# Reshaping a nanobody around a loop tyrosine of a MoaD/ThiS family protein

A tyrosine in a surface loop is the most distinctive residue of the site studied here, on a MoaD/ThiS family protein from Actinomycetota. The binder was a nanobody of 117 residues. All structures and binding effects described here were predicted by computation, and none was measured.

Target sequence: MRTDRQPTVTVETFPPRKGYPAREVPLREGMTLEDLMEILQLPPDTEAVIVNSVYVRPDYRLKNGDQVRVIPFISGG

Starting nanobody: QVQLQESGGGLVQAGGSLRLSCAASGSISSFLLLGWYRQAPGKQRELVAVIVNGYTEYADSVKGRFTISRDNAKNTVYLQMDSLRPEDTAVYYCNAGSRGYYGTSYWGQGTQVTVSS

Folding the sequences together gives this model.
Amino acid sequence: MRTDRQPTVTVETFPPRKGYPAREVPLREGMTLEDLMEILQLPPDTEAVIVNSVYVRPDYRLKNGDQVRVIPFISGG
Amino acid sequence: QVQLQESGGGLVQAGGSLRLSCAASGSISSFLLLGWYRQAPGKQRELVAVIVNGYTEYADSVKGRFTISRDNAKNTVYLQMDSLRPEDTAVYYCNAGSRGYYGTSYWGQGTQVTVSS
């Protein structure tokens, strides 16, 4: 079985939000988190972006299978 | 600047239990992320357990055996590890993440857990 197809990351809101389904996004060579965020249409109340449940620097190079989560503002804490 | 210090690691037989603690030098009550990661020799660091904005998640390999918790009054995060297996052997790292779009990650220096068969 071939596993060398184009690498992807999963992008989703957390918690899940109507209108922003989880999806796979193809990676180009050397693509960073910042590059990815520039091409996504995010919820306007996005507060944070995390990769594999931790903060990374904006220049973090995304890897096949990374889970990118977009976290909306949650008032009250 | 927040400093994290893990403790509670050690040598334990398979089937045994350990409780890890991660003491923070400042308040953890407002952090978006609190979690535990581990790295075995020659392997990449992997997620064990995390609290993301109040929601807990576990790696599939530890579900039902490990429990993450926090005590805001003591500025401490815990990892209760039960039914330990040799493959749980690793250095365990605490992570905390401040709020922010590209927030700040703080890491501890790690505590060794060794599970003998």

Residues are numbered sequentially along each chain, without an antibody numbering scheme. The loop tyrosine is target Tyr55; the binder also began with a tyrosine at its own position 55.

In the starting model, binder Leu32 and Leu33 of CDR1, the first binding loop, lay against target Tyr55. CDR2 covered target Phe14 and Pro15, while CDR3 reached along the strand bearing target Glu47 and Val49 to a nearby helix. From the framework, binder Tyr37 and Trp107 met target Val54. A script chose the replacements, all in the binder, and each mutant was built on and compared with the running best.

## 1. Tyr102Thr

Tyr102Thr, in CDR3, was expected to hurt binding. The tyrosine had rested on target Leu33 and Met37 of the helix and on target Pro58. Threonine made no lasting contact, and binder Tyr101 also lost its packing against target Val49. A short side chain probably could not span this largely nonpolar patch.

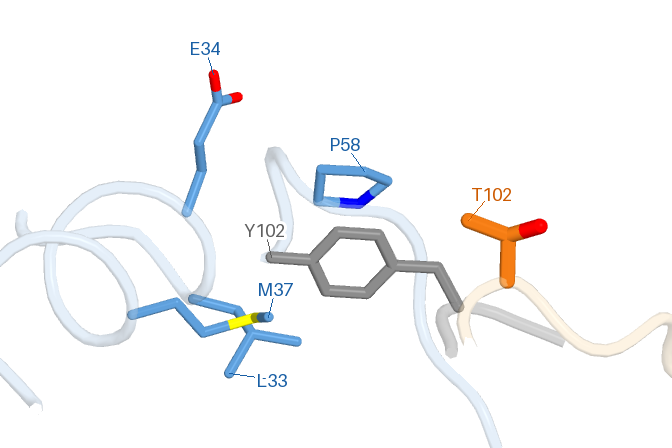
Tyr102Thr near target Leu33, Glu34, Met37 and Pro58, with the old side chain gray, the new one orange and the target's residues blue. In every panel, a dashed line is a polar contact in that particular model; the text follows the consensus of the predictions, so the two can differ.

## 2. Glu57Tyr + Gly103Met

The calculation strongly disfavored Glu57Tyr + Gly103Met and could not place the mutant reliably on the target. Binder Glu57, in CDR2, had touched target Phe14 and formed a salt bridge with target Arg69, which neutral tyrosine cannot do. Methionine added bulk where a CDR3 glycine had only grazed target Tyr55. Either change could have been responsible.

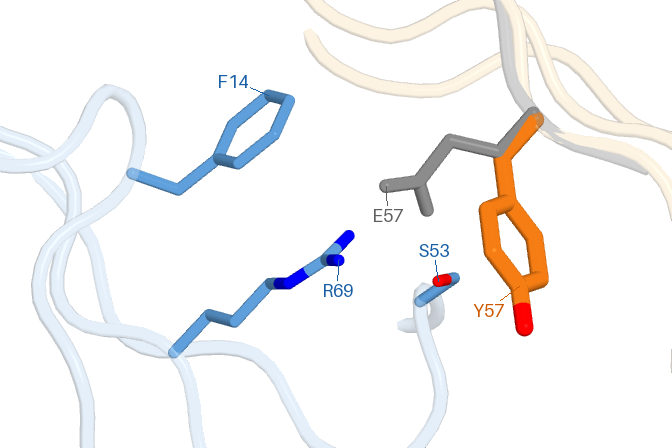
Glu57Tyr, with the mutant laid onto the earlier design's pose, near target Phe14, Ser53 and Arg69.

## 3. Arg99Tyr + Tyr102Trp

Arg99Tyr + Tyr102Trp was disfavored by the calculation. Position 99 traded a salt bridge with target Glu47 for contact with target Phe73. Tryptophan kept the contacts of the tyrosine it replaced and added target Glu34, but neighboring binder Tyr101 lost both its packing and its backbone hydrogen bond with target Val49. The new contacts apparently did not repay those losses.

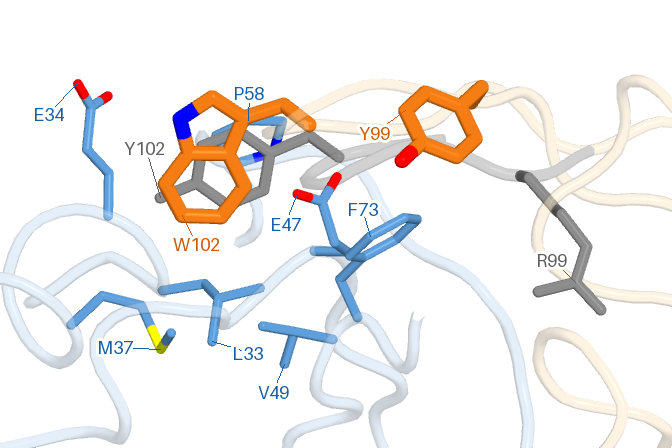
Tyr102Trp and Arg99Tyr among target Leu33, Glu34, Met37, Glu47, Val49, Pro58 and Phe73.

## 4. Gly103Ala + Thr104Asn

Binding was expected to suffer with Gly103Ala + Thr104Asn. Both original CDR3 residues had merely brushed target Tyr55; alanine now pressed against it, while asparagine found no stable partner. Binder Gly100 switched its backbone hydrogen bond from target Tyr55 to Glu47, and binder Tyr101 lost its backbone bonds to target Glu47 and Val49. Even small replacements here seemed able to shift the loop.

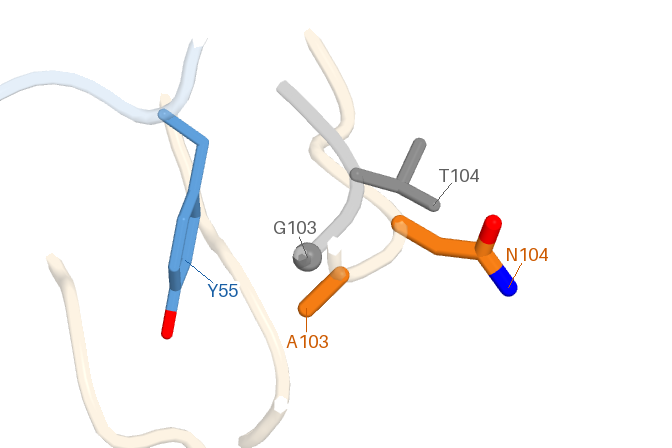
Gly103Ala and Thr104Asn beside target Tyr55.

## 5. Tyr55Phe + Tyr101Phe

Tyr55Phe + Tyr101Phe was expected to help, and this mutant became the running best. Each replacement removed a hydroxyl and kept the ring. In CDR2, binder Phe55 retained target Phe14 and Pro15 and added Ile74. In CDR3, binder Phe101 added target Met37 and Leu42 to its contacts with Thr46 and Val49, keeping the backbone bond to Val49 but not that to Glu47. Binder Tyr102 also gained target Glu34 and Val49.

Nonpolar surroundings often suit phenylalanine, because burying an unpaired hydroxyl is costly. That may explain the gain, though neither replacement was tested alone.

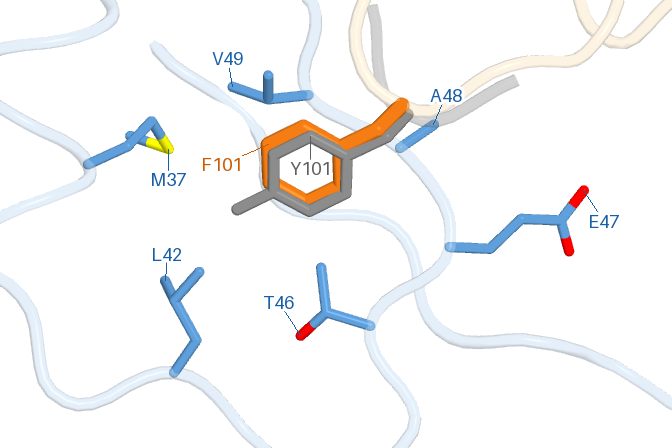
Tyr101Phe among target Met37, Leu42, Thr46, Glu47, Ala48 and Val49.

## 6. Leu32Ile + Gly103Val

Leu32Ile + Gly103Val was expected to hurt considerably. Binder Leu32 had touched target Tyr55 and Ile71, whereas isoleucine kept only Ile71. Valine moved against target Tyr55, and the backbone hydrogen bonds from binder Gly100 to target Tyr55 and from binder Phe101 to target Val49 disappeared. Both new side chains branch close to the backbone and may have crowded the interface.

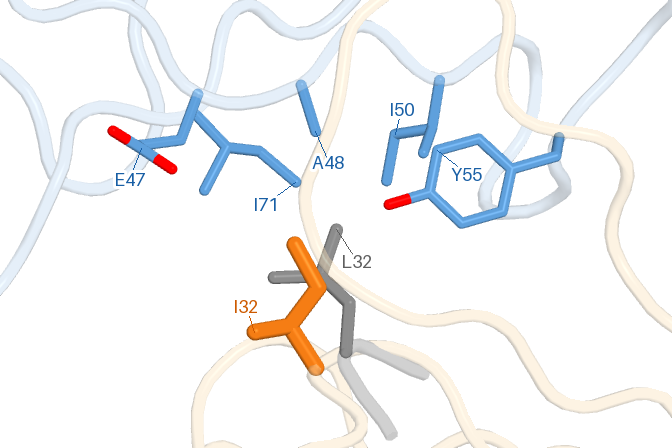
Leu32Ile near target Glu47, Ala48, Ile50, Tyr55 and Ile71.

## 7. Gly97Arg + Tyr102Phe

Gly97Arg + Tyr102Phe was heavily disfavored by the calculation, which yielded no trustworthy complex. Binder Gly97 had sat at the edge of target Tyr55, and binder Tyr102 had covered the patch between the target helix and Pro58. A long, charged arginine was the more drastic change, but a role for the lost hydroxyl could not be excluded.

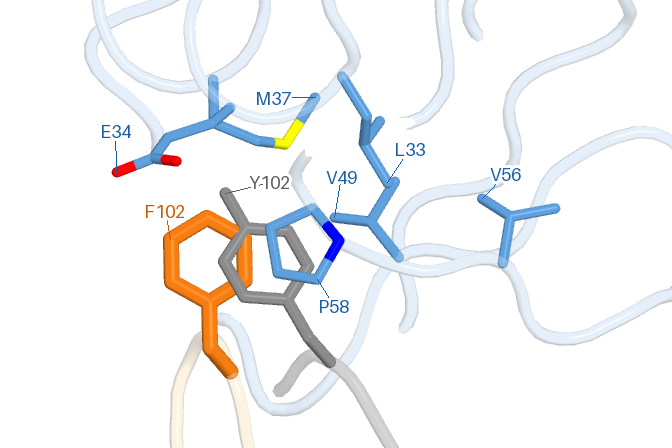
Tyr102Phe near target Leu33, Glu34, Met37, Val49, Val56 and Pro58.

## 8. Phe101Glu

A large loss of binding was expected from Phe101Glu. The ring had nestled among target Met37, Leu42, Thr46 and Val49. Glutamate only skimmed target Met37, Glu47 and Ala48, and the backbone bond to Val49 was gone. Binder Tyr102 lost target Glu34 and Val49 as well. A carboxylate was probably ill suited to this greasy surface, especially near the like charge of target Glu47.

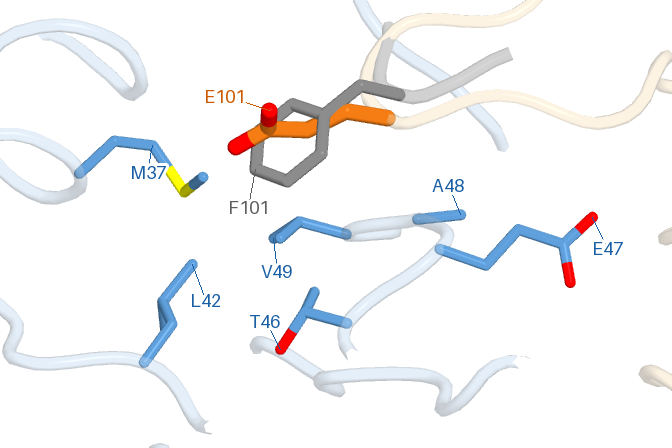
Phe101Glu among target Met37, Leu42, Thr46, Glu47, Ala48 and Val49.

## 9. Phe101Tyr + Gly103Pro

For Phe101Tyr + Gly103Pro, the calculation was strongly unfavorable and gave no dependable binding position. Tyrosine at 101 had been accommodated beside target Val49 in the starting design, so suspicion fell mainly on proline. Its ring restricts the backbone and may have prevented the shape that glycine allowed beside target Tyr55.

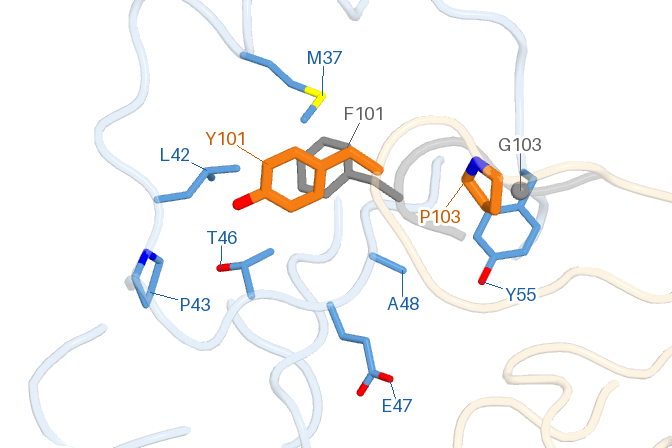
Phe101Tyr and Gly103Pro near target Met37, Leu42, Pro43, Thr46, Glu47, Ala48 and Tyr55.

## 10. Val52Ile

The calculation favored Val52Ile, which was carried into the running best. By this stage the CDR2 valine touched only target Phe14. Isoleucine, one carbon larger, kept that contact and reached target Ile50, as valine had in the starting model. Fuller packing between these nonpolar residues plausibly explained the gain, although binder Ser105 lost its packing against target Tyr55.

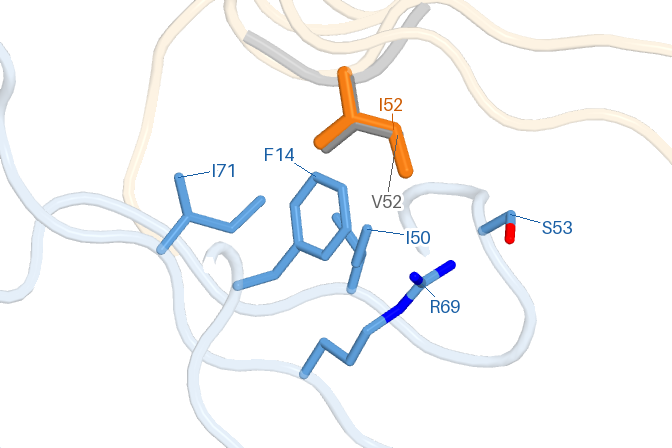
Val52Ile near target Phe14, Ile50, Ser53, Arg69 and Ile71.

## 11. Glu57Asp + Gly100Leu

Glu57Asp + Gly100Leu was expected to hurt badly. Aspartate preserved the salt bridge with target Arg69 and also touched target Phe14. Leucine, however, lacked the backbone hydrogen bond that binder Gly100 had made to target Tyr55, and scarcely reached that residue. The contacts therefore pointed toward position 100, without isolating it.

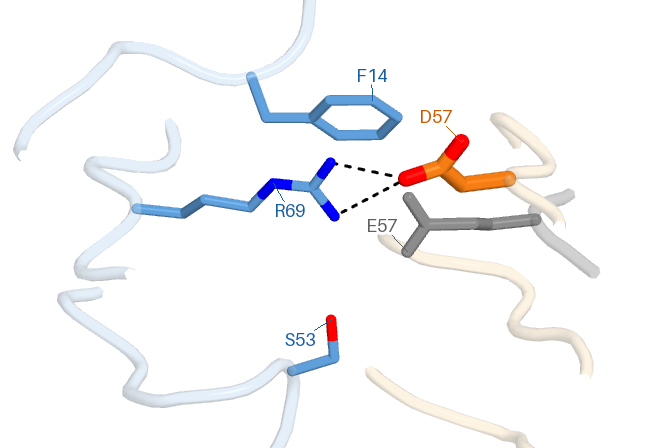
Glu57Asp near target Phe14, Ser53 and Arg69.

## 12. Asn53Ser + Ser98Arg

Asn53Ser + Ser98Arg was favored by the calculation, and both replacements joined the running best. In CDR2, asparagine had contacted target Ile71, whereas serine just grazed target Ile74. In CDR3, position 98 lost its backbone hydrogen bond to target Tyr55. Binder Phe101 gained target Glu47 and lost Leu42. These contacts did not explain the improvement.

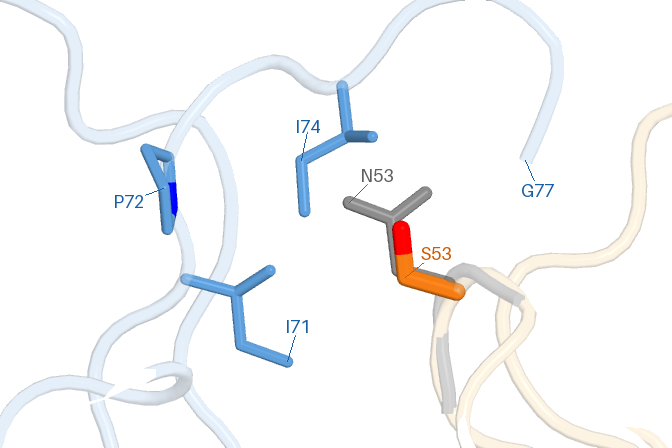
Asn53Ser near target Ile71, Pro72, Ile74 and Gly77.

## 13. Arg98Ala

Arg98Ala was expected to make little difference, and the running best kept its arginine. Both side chains had only marginal contact with target Tyr55. The preceding gain thus seemed not to need arginine's length or charge; it could have come from Asn53Ser, from removing binder Ser98, or from both.

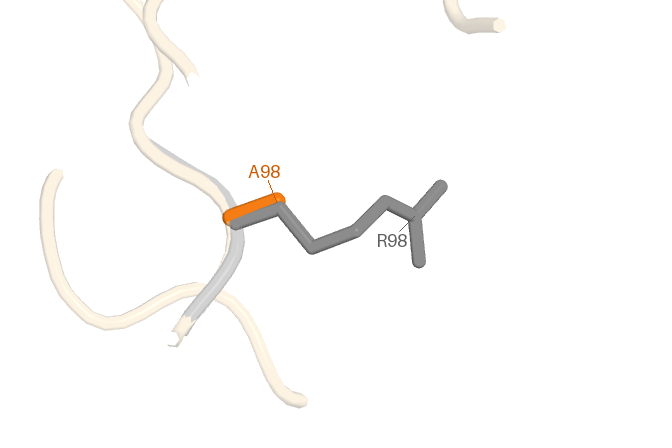
Arg98Ala, with no target residue close enough to be drawn.

## 14. Gly103Asp

On its own, Gly103Asp was strongly disfavored by the calculation. Aspartate formed a new salt bridge with target Arg57, but binder Gly100 and Leu32 lost their hold on target Tyr55, and binder Leu33 lost target Ile50. A restored backbone bond from binder Arg98 to target Tyr55 did not compensate. Glycine's small size or backbone freedom seemed to be worth more than the ion pair.

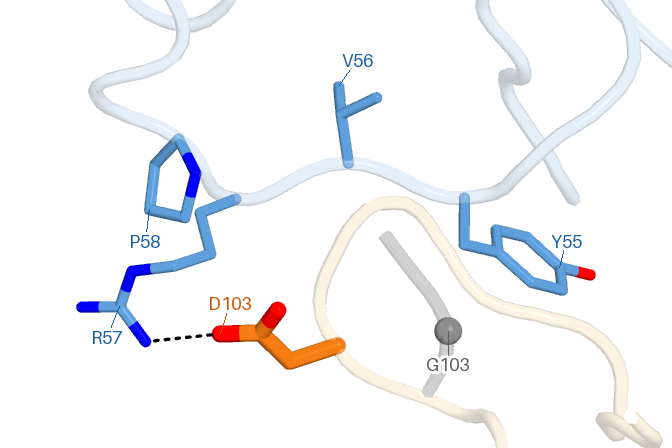
Gly103Asp near target Tyr55, Val56, Arg57 and Pro58.

## 15. Leu33Arg + Arg99Lys

Leu33Arg + Arg99Lys was expected to hurt severely, and no credible complex emerged. Binder Leu33 had fitted against target Ile50, Val54 and Tyr55, whereas binder Arg99 by now made only glancing contacts. Putting a charge into the leucine's nonpolar cluster was a likelier cause than exchanging one basic residue for another.

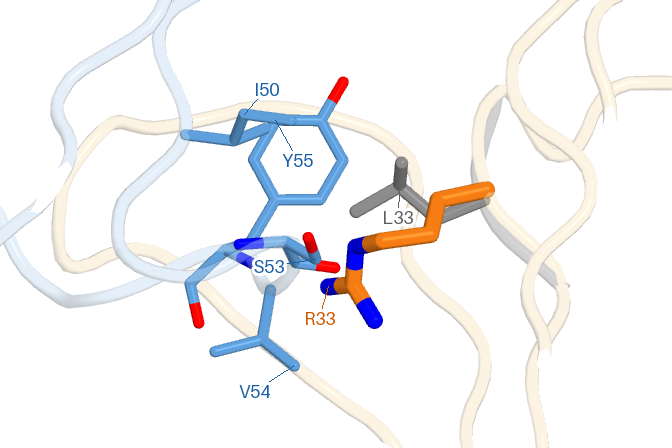
Leu33Arg, with the mutant laid onto the earlier design's pose, near target Ile50, Ser53, Val54 and Tyr55.

## 16. Leu33Ala + Phe55Trp

The calculation disfavored Leu33Ala + Phe55Trp by a wide margin. Alanine kept none of the leucine's contacts with target Ile50, Val54 and Tyr55. Tryptophan held target Phe14 and Pro15 and added Ile74. The gap left at binder position 33 was the more evident defect, though the larger ring was never tested separately.

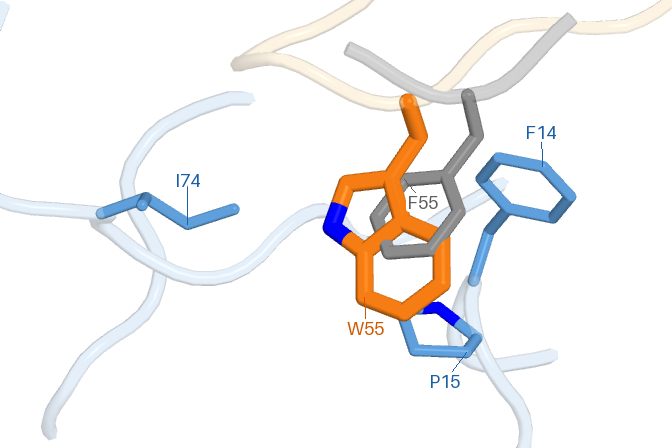
Phe55Trp near target Phe14, Pro15 and Ile74.

## 17. Tyr102Trp + Gly103Asp

With Tyr102Trp + Gly103Asp, binding was expected to suffer greatly. Tryptophan kept the helix contacts and target Pro58 but lost Val49. Aspartate lay along target Tyr55, Val56 and Arg57 and made a backbone bond with Val56, while binder Phe101 lost its bond to target Val49. As with Gly103Asp alone, binder Leu32 and Leu33 lost packing, so the aspartate may have accounted for much of the penalty.

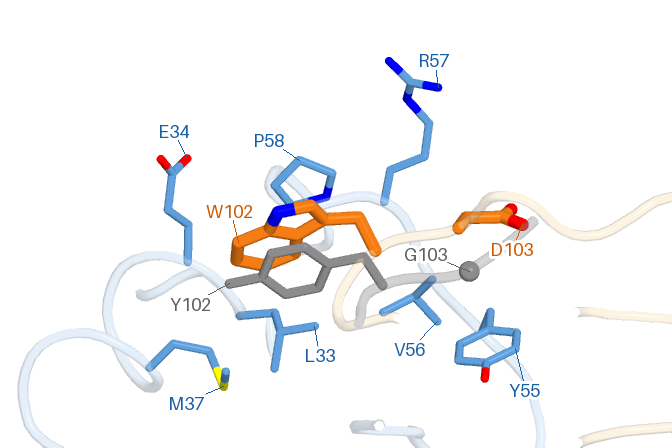
Tyr102Trp and Gly103Asp near target Leu33, Glu34, Met37, Tyr55, Val56, Arg57 and Pro58.

## 18. Ser53Gly + Tyr102Glu

Ser53Gly + Tyr102Glu was sharply disfavored by the calculation. Glycine, like the serine before it, hardly met target Ile74. Glutamate kept none of the tyrosine's contacts, and binder Phe101 lost its backbone bond to target Val49. As with threonine earlier, removing the ring probably uncovered the helix patch, and target Glu34 may also have repelled the new charge.

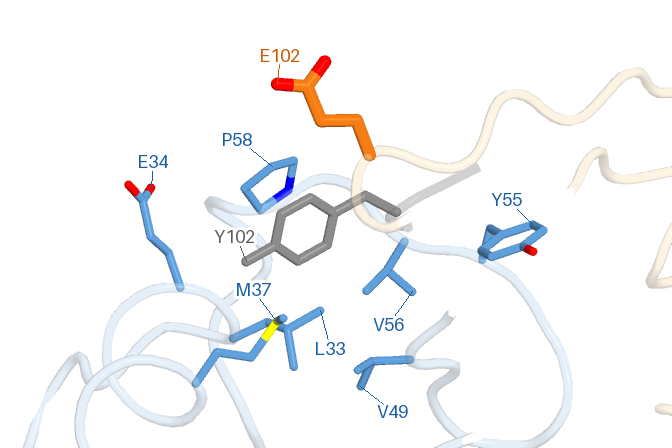
Tyr102Glu near target Leu33, Glu34, Met37, Val49, Tyr55, Val56 and Pro58.

## The resulting design and what the target prefers

The best design overall was mutant 12, carrying Val52Ile + Asn53Ser + Tyr55Phe + Ser98Arg + Tyr101Phe. The calculation favored it far above the starting nanobody, with moderate confidence in the modelled interface.

Final sequence: QVQLQESGGGLVQAGGSLRLSCAASGSISSFLLLGWYRQAPGKQRELVAVIISGFTEYADSVKGRFTISRDNAKNTVYLQMDSLRPEDTAVYYCNAGRRGFYGTSYWGQGTQVTVSS

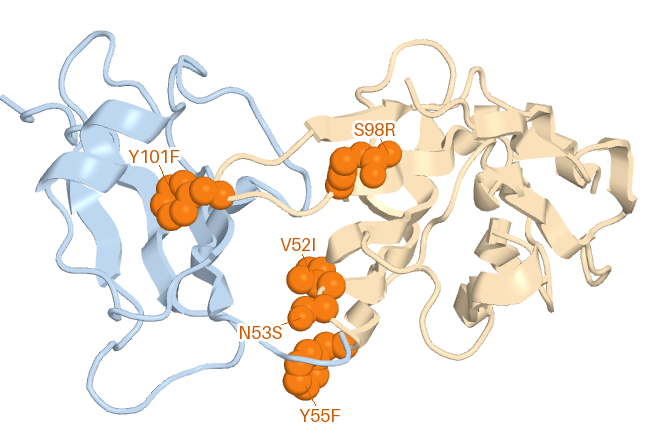
The whole final complex, with the target pale blue, the binder pale orange and the side chains that differ from the start as orange spheres.

The predictions favored well-fitted nonpolar and aromatic side chains in all three loops. Binder Phe101 lay against target Met37 and Val49, with a backbone bond to the latter, and binder Tyr102 covered target Leu33, Glu34, Met37, Val49 and Pro58. Leucines at binder positions 32 and 33 flanked target Tyr55. Binder Ile52 filled the space by target Phe14 and Ile50, and binder Phe55 covered target Phe14 and Pro15.

An acidic residue at binder position 57 paired with target Arg69, while position 98 accepted arginine or alanine. Framework Tyr37 and Trp107 met target Val54 but were never varied.

The predictions also favored keeping glycine at binder position 103 and, on evidence from double mutants only, at 97 and 100. They argued against charged side chains at binder positions 33, 101 and 102, against small ones at 33 and 102, and against new contacts gained at the expense of CDR3's backbone hydrogen bonds and the leucine packing around target Tyr55.